# Designing a minibinder for a Pseudidiomarina DUF192 protein

The target is a DUF192 domain-containing protein from Pseudidiomarina.

Target sequence: MKQGRFILYHNNHCLWNDVLVMESFPQRLLGMLHQSGIPRQRAYWFPRCSAIHSWGMRFAIDVVGLNKQQQIVAVHRNIQPGRVIHIPAAASVIECEAGYPLPLESWQGFNLQFIQKEVTYG

Starting binder: NLAYYYKLAVEKFRELKRLFEEFEEEEDEEMEFIRMLFDDAQDFIDYVEDGDSDYGVEDEEDMIALIKYVIMIIRKLIEILRRRQ

Every structure and binding effect described here is computed, not measured.

## Mutant 1

Problem: The baseline, always the best design so far, begins as the starting binder. Its F33 sits against target A51, H53, W55, V84 and H86, while its E29 grazes target H86 and P88, D40 meets F25, and M72 meets W55. Is predicted binding lower or higher after E29->L + F33->N + D40->Y + M72->L?

Solution: Much lower, with no reliable pose. Replacing a well-surrounded aromatic ring with a small polar amide is a plausible cause, but the four edits cannot be separated.

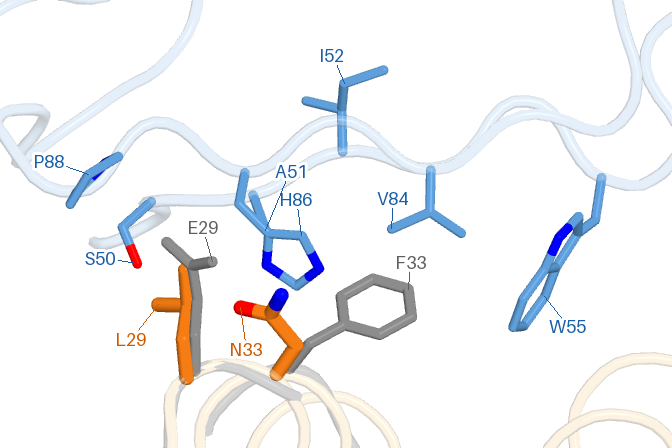
F33->N and E29->L, overlaid on the baseline pose near target A51, W55, V84 and H86, with old side chains gray, new ones orange and target residues blue. Throughout, dashed lines are the polar contacts of just the one model drawn; the text counts only contacts that most of the models share.

## Mutant 2

Problem: In the binder's third helix, L66 touches target P26, and Y69 lies against target L29, L33 and W55, hydrogen bonding to the W55 backbone. Is L66->M + Y69->L predicted to bind worse than the baseline?

Solution: No, it is about equivalent, and the baseline stays. M66 reaches target L29 and L30, L69 keeps L29 and L33, and binder I73 picks up F25. New hydrophobic contact may offset the lost hydrogen bond.

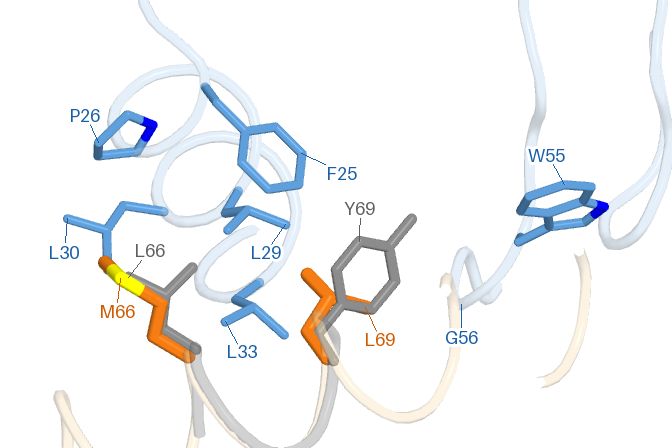
Y69->L and L66->M among target F25, P26, L29, L30, L33 and W55.

## Mutant 3

Problem: Binder F33 and L37, a turn apart on the second helix, both rest on target H53 and W55. Would F33->W + L37->S leave the binder binding any differently in the model?

Solution: Yes, far more weakly, and its placement becomes uncertain. Tryptophan may crowd the site, serine gives up hydrophobic surface, and either could be responsible.

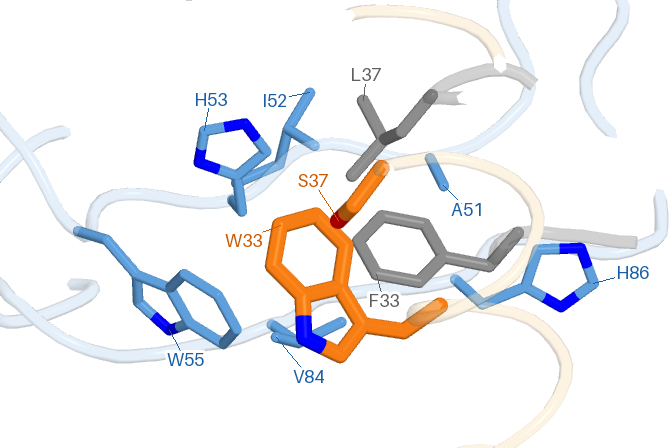
F33->W and L37->S beside target A51, H53, W55, V84 and H86.

## Mutant 4

Problem: Binder E29 and F44 only brush the target, at H86 and P88 and at F25 respectively. The binder's loop residue V57 contacts target L30, and Y69 covers L29, L33 and W55. Does E29->K + F44->M + V57->A + Y69->Q belong with predicted stronger binders, weaker binders, or no change?

Solution: Weaker binders. No dependable pose emerges. Shrinking V57 and putting an amide beside the target's leucines could both erode hydrophobic packing, though no edit is isolated.

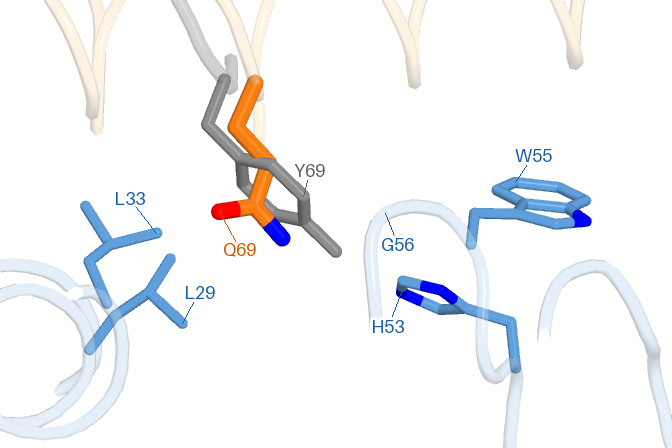
Y69->Q near target L29, L33, H53, W55 and G56.

## Mutant 5

Problem: Binder L66 contacts target P26, and binder M72 contacts target W55. Is the interaction likely to be reinforced by L66->W + M72->W?

Solution: No, it is predicted to be badly undermined, leaving no trustworthy pose. One or both bulky indole rings may hold the third helix away from the target.

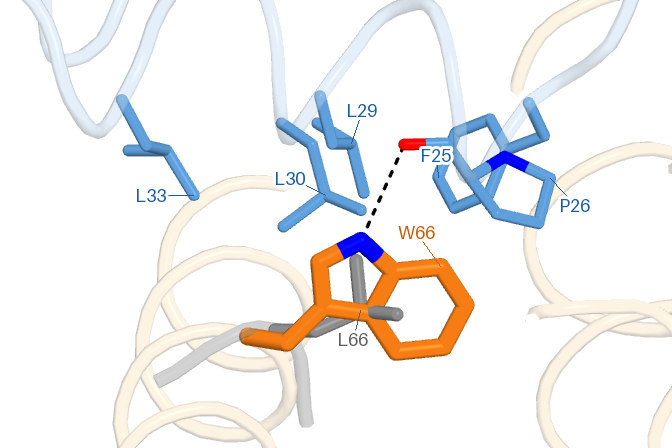
L66->W beside target F25, P26, L29, L30 and L33.

## Mutant 6

Problem: Binder D40, on the second helix, rests against target F25. Is computed binding lower or higher after D40->E?

Solution: Neither; it is essentially the same, so the edit is not kept. E40 still touches F25. Glutamate preserves the charge, and its extra methylene apparently adds little.

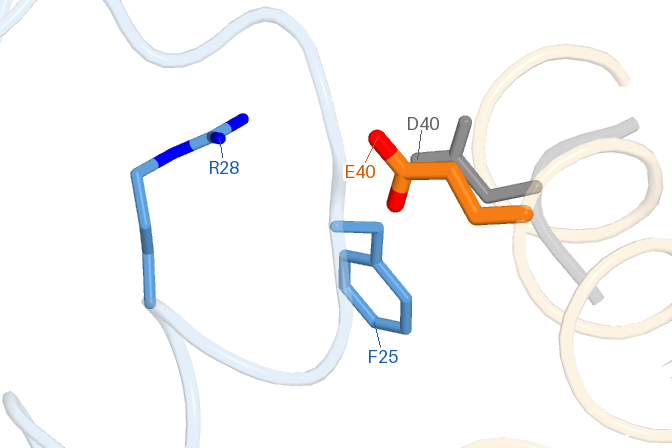
D40->E next to target F25 and R28.

## Mutant 7

Problem: Binder F33 lies on the target strands bearing A51, H53, V84 and H86, and the binder's loop residue Y55 touches target P26. Is F33->N + Y55->W expected to bind worse than the baseline?

Solution: Yes, worse, and the model cannot place it reliably. F33->N has now appeared in two weakened mutants, which casts suspicion on losing the ring, but the larger W55 of this binder may also contribute.

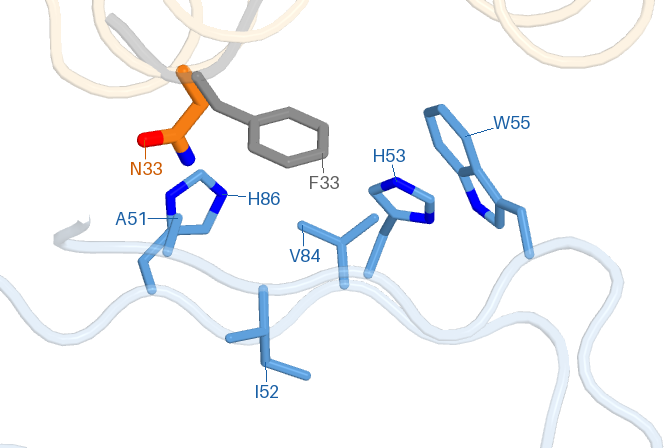
F33->N, overlaid on the baseline pose, facing target A51, H53, W55, V84 and H86.

## Mutant 8

Problem: Binder L37 touches target H53 and W55, D40 touches F25, D62 skims L30 and H34, and I80 rests on W55. Would L37->I + D40->E + D62->Q + I80->E change predicted binding?

Solution: Yes, it is weaker, with no settled pose. D40->E was neutral alone, so the other edits are likelier causes. Glutamate at 80 brings charge to a hydrophobic contact, and isoleucine at 37 branches closer to the backbone than leucine.

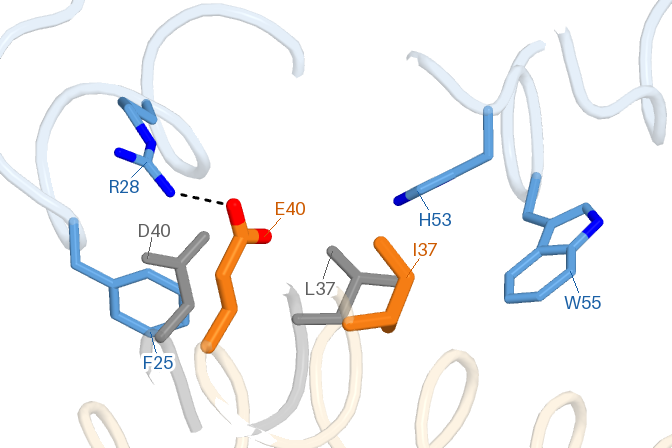
L37->I and D40->E with target F25, R28, H53 and W55.

## Mutant 9

Problem: Binder M36 lies against target C49, while A65, on the binder's third helix, has no consistent target contact. Where does the prediction put M36->R + A65->E: stronger binder, weaker binder, or no change?

Solution: Stronger binder, and it becomes the baseline. R36 hydrogen bonds to the backbone of target A51, and E65 reaches target L33. Arginine is a long hydrogen-bond donor, suited to exposed carbonyls, and glutamate's methylenes can lie against a leucine. Either edit, or both, may supply the gain.

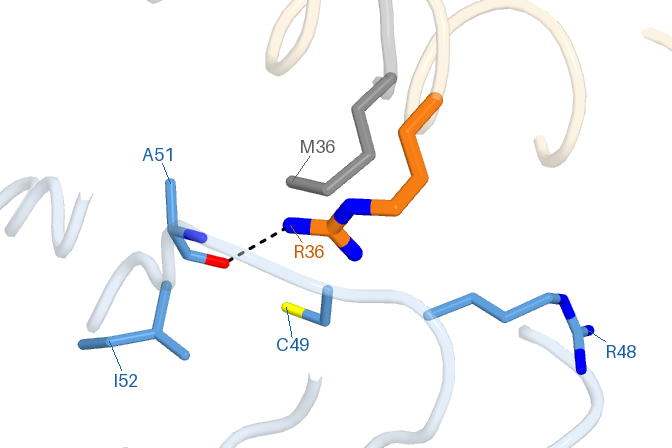
M36->R alongside target R48, C49, A51 and I52.

## Mutant 10

Problem: Binder F33 is surrounded by target A51, H53, W55, V84 and H86. Is F33->Y likely to reinforce the interaction?

Solution: No, the prediction is a large loss, with no credible pose. This time the edit stands alone, and it adds only a hydroxyl. The site probably lacks room or a hydrogen-bond partner for that group. A snug, nonpolar fit would also agree with the asparagine and tryptophan mutants.

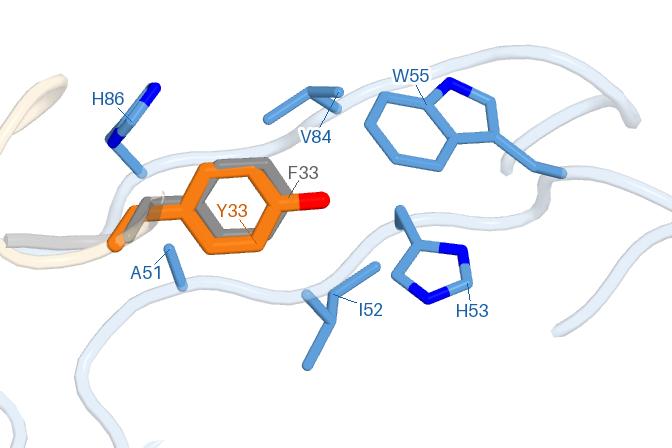
F33->Y, overlaid on the baseline pose, amid target A51, H53, W55, V84 and H86.

## Mutant 11

Problem: Binder Y69 now contacts target L29 and L33 and hydrogen bonds to the W55 backbone. Is predicted binding lower or higher after Y69->L?

Solution: Higher, and L69 joins the baseline. It nestles against target L29 and G56. Elsewhere, binder L37 gains target F25, and D40 gains S24 and a hydrogen bond to the F25 backbone, while R36 loses its bond to A51. The smaller hydrophobic side chain may let the helices settle more closely, outweighing the tyrosine's hydrogen bond.

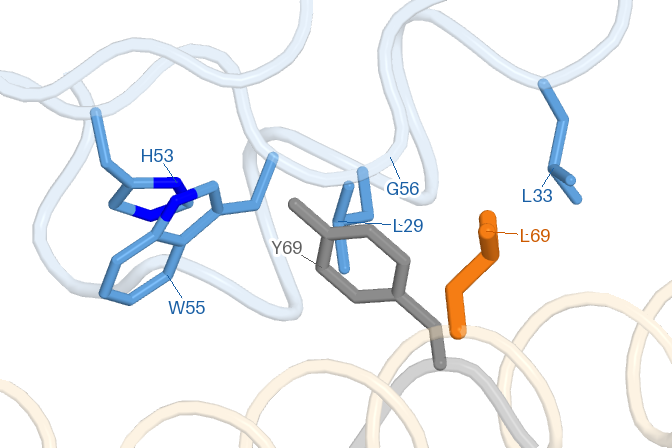
Y69->L near target L29, L33, H53, W55 and G56.

## Mutant 12

Problem: In the new baseline, binder R36 lies on target C49 and hydrogen bonds to the R48 backbone. Is R36->Q worse at binding in the model?

Solution: Yes, far worse. Q36 only grazes target R48, and binder L37 and D40 lose their recent contacts with S24 and F25. A new salt bridge from binder D40 to target R28, and contact from L69 to L33, do not make up for this. Arginine's reach, and perhaps its charge, seem to hold the second helix in place.

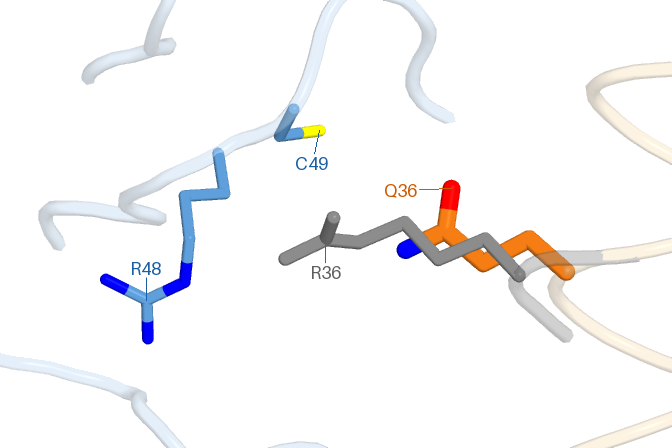
R36->Q beside target R48 and C49.

## Mutant 13

Problem: Binder F44 touches target P26, D62 touches L33 and hydrogen bonds to H34, L66 sits among P26, L29 and L30, and I80 meets W55. Would F44->Y + D62->S + L66->H + I80->V bind any differently, by prediction?

Solution: Yes, much more weakly, and the pose is unresolved. A polar histidine in the target's leucine-rich patch is a reasonable suspect, although any of the four edits could contribute.

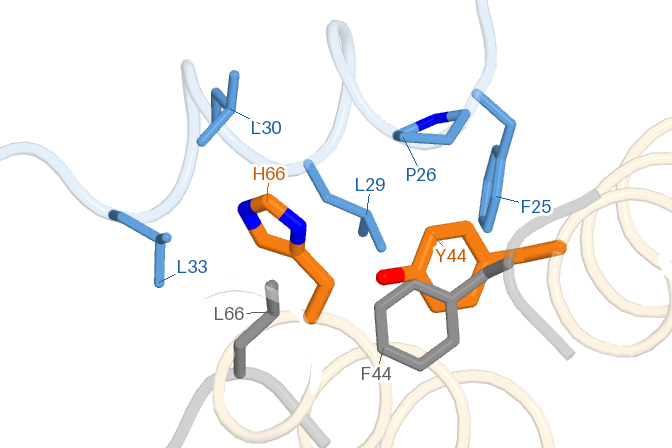
L66->H and F44->Y around target F25, P26, L29, L30 and L33.

## Mutant 14

Problem: Binder D40 now contacts target S24 and F25, with a hydrogen bond to the F25 backbone. Sort D40->E by predicted effect: stronger binder, weaker binder, or no change?

Solution: No real change, so the baseline stands. E40 makes the same contacts, and binder R36 regains its bond to the target A51 backbone. Either carboxylate appears able to serve here.

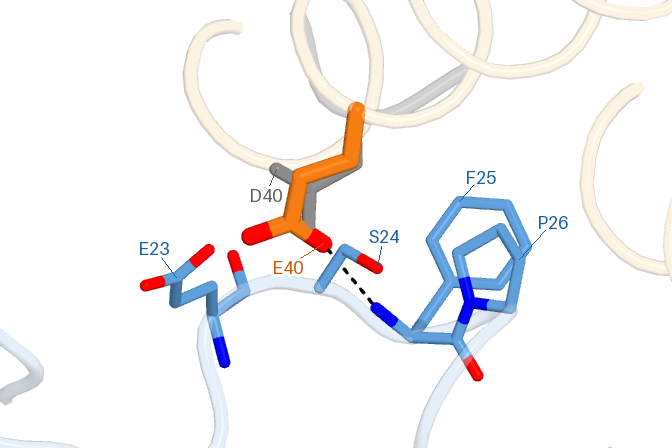
D40->E against target E23, S24, F25 and P26.

## Mutant 15

Problem: Binder Y6, on the first helix, makes no regular target contact. Binder D40 engages target S24 and F25, D62 engages L33 and H34, and I73 touches F25, H53 and W55. Is the interaction likely to be reinforced by Y6->A + D40->E + D62->T + I73->V?

Solution: Yes, it is predicted to be reinforced, and all four edits enter the baseline. A6 stays clear of the target, and E40 preserves the aspartate's contacts. T62 merely brushes target L30, L33 and H34, without the former hydrogen bond, while V73 keeps F25 and W55 but leaves H53. These contacts do not explain the gain, and no single edit can claim it.

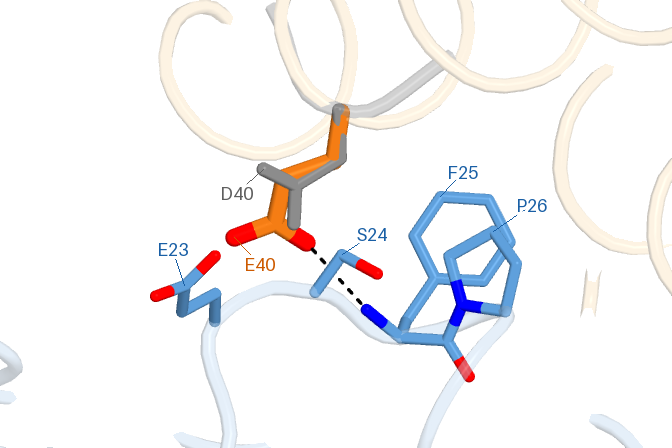
D40->E in this mutant, near target E23, S24, F25 and P26.

## Mutant 16

Problem: Binder L66 sits against target L29 and L30. Is computed binding lower or higher after L66->M?

Solution: Much lower. M66 keeps both leucines and adds target P26, so the contacts alone do not account for the drop. Compact leucine may fit better than flexible methionine. In mutant 2, the accompanying Y69->L could have masked such a cost, though the background also differed.

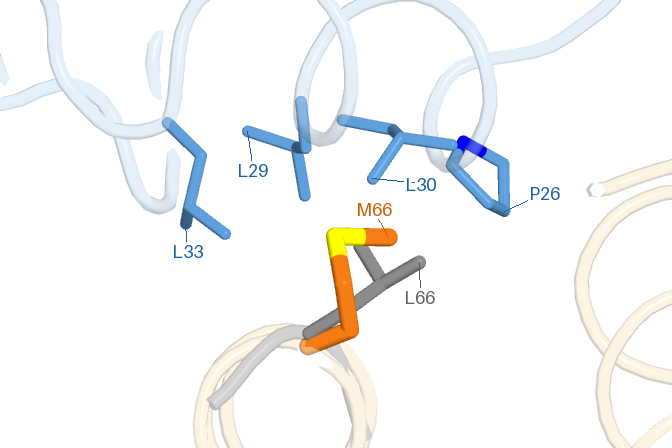
L66->M facing target P26, L29, L30 and L33.

## Mutant 17

Problem: The binder's loop residue D59 has no lasting target contact, and its L66 still rests on target L29 and L30. Is D59->S + L66->M predicted to bind worse than the baseline?

Solution: Yes, far worse. S59 has no stable contact either, and M66 again touches target P26, L29 and L30. Since L66->M alone causes a large loss, it probably does so here too.

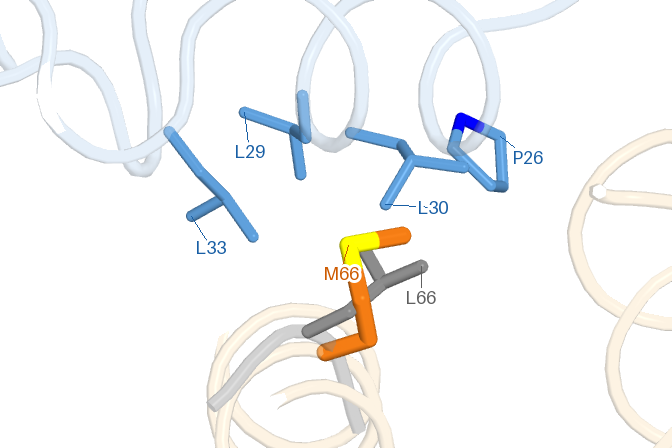
L66->M in this mutant, with target P26, L29, L30 and L33.

## What the target asks of a binder

The best design is mutant 15, carrying Y6->A + M36->R + D40->E + D62->T + A65->E + Y69->L + I73->V. It is predicted to bind far better than the starting binder, and its interface is modelled with confidence.

Final binder: NLAYYAKLAVEKFRELKRLFEEFEEEEDEEMEFIRRLFDEAQDFIDYVEDGDSDYGVEDEETMIELIKLVIMVIRKLIEILRRRQ

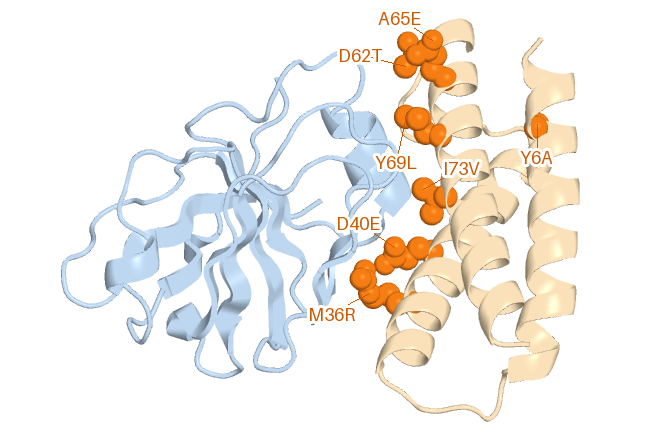
The final complex, with the target pale blue, the binder pale orange and side chains that differ from the start as orange spheres.

The predictions favor a mostly hydrophobic face built from the binder's second and third helices. Phenylalanine at binder position 33 fits against target A51, H53, W55, V84 and H86. Leucines at binder 66 and 69 suit the patch around target L29, L30 and G56. Binder L37, M72, V73, K76, L77 and I80 surround target W55, while L37, A41, F44, V70 and V73, with loop residues Y55 and V57, cover target F25, P26 and L30. Most of these supporting positions are not tested singly, so their preferences are less certain.

For polar contacts, the predictions favor arginine at binder 36, reaching toward target R48, C49 and A51, and either aspartate or glutamate at 40, accepting a hydrogen bond from the target F25 backbone. Binder E65 adds contact with target L33, though its own contribution is unresolved.

The clearest things to avoid, by prediction, are tyrosine at binder 33, glutamine at 36 and methionine at 66. Mutants that put tryptophans or polar groups into the hydrophobic face also fare poorly, although those edits come in combinations. On this target, the predictions reward a close fit more than added bulk or an extra contact.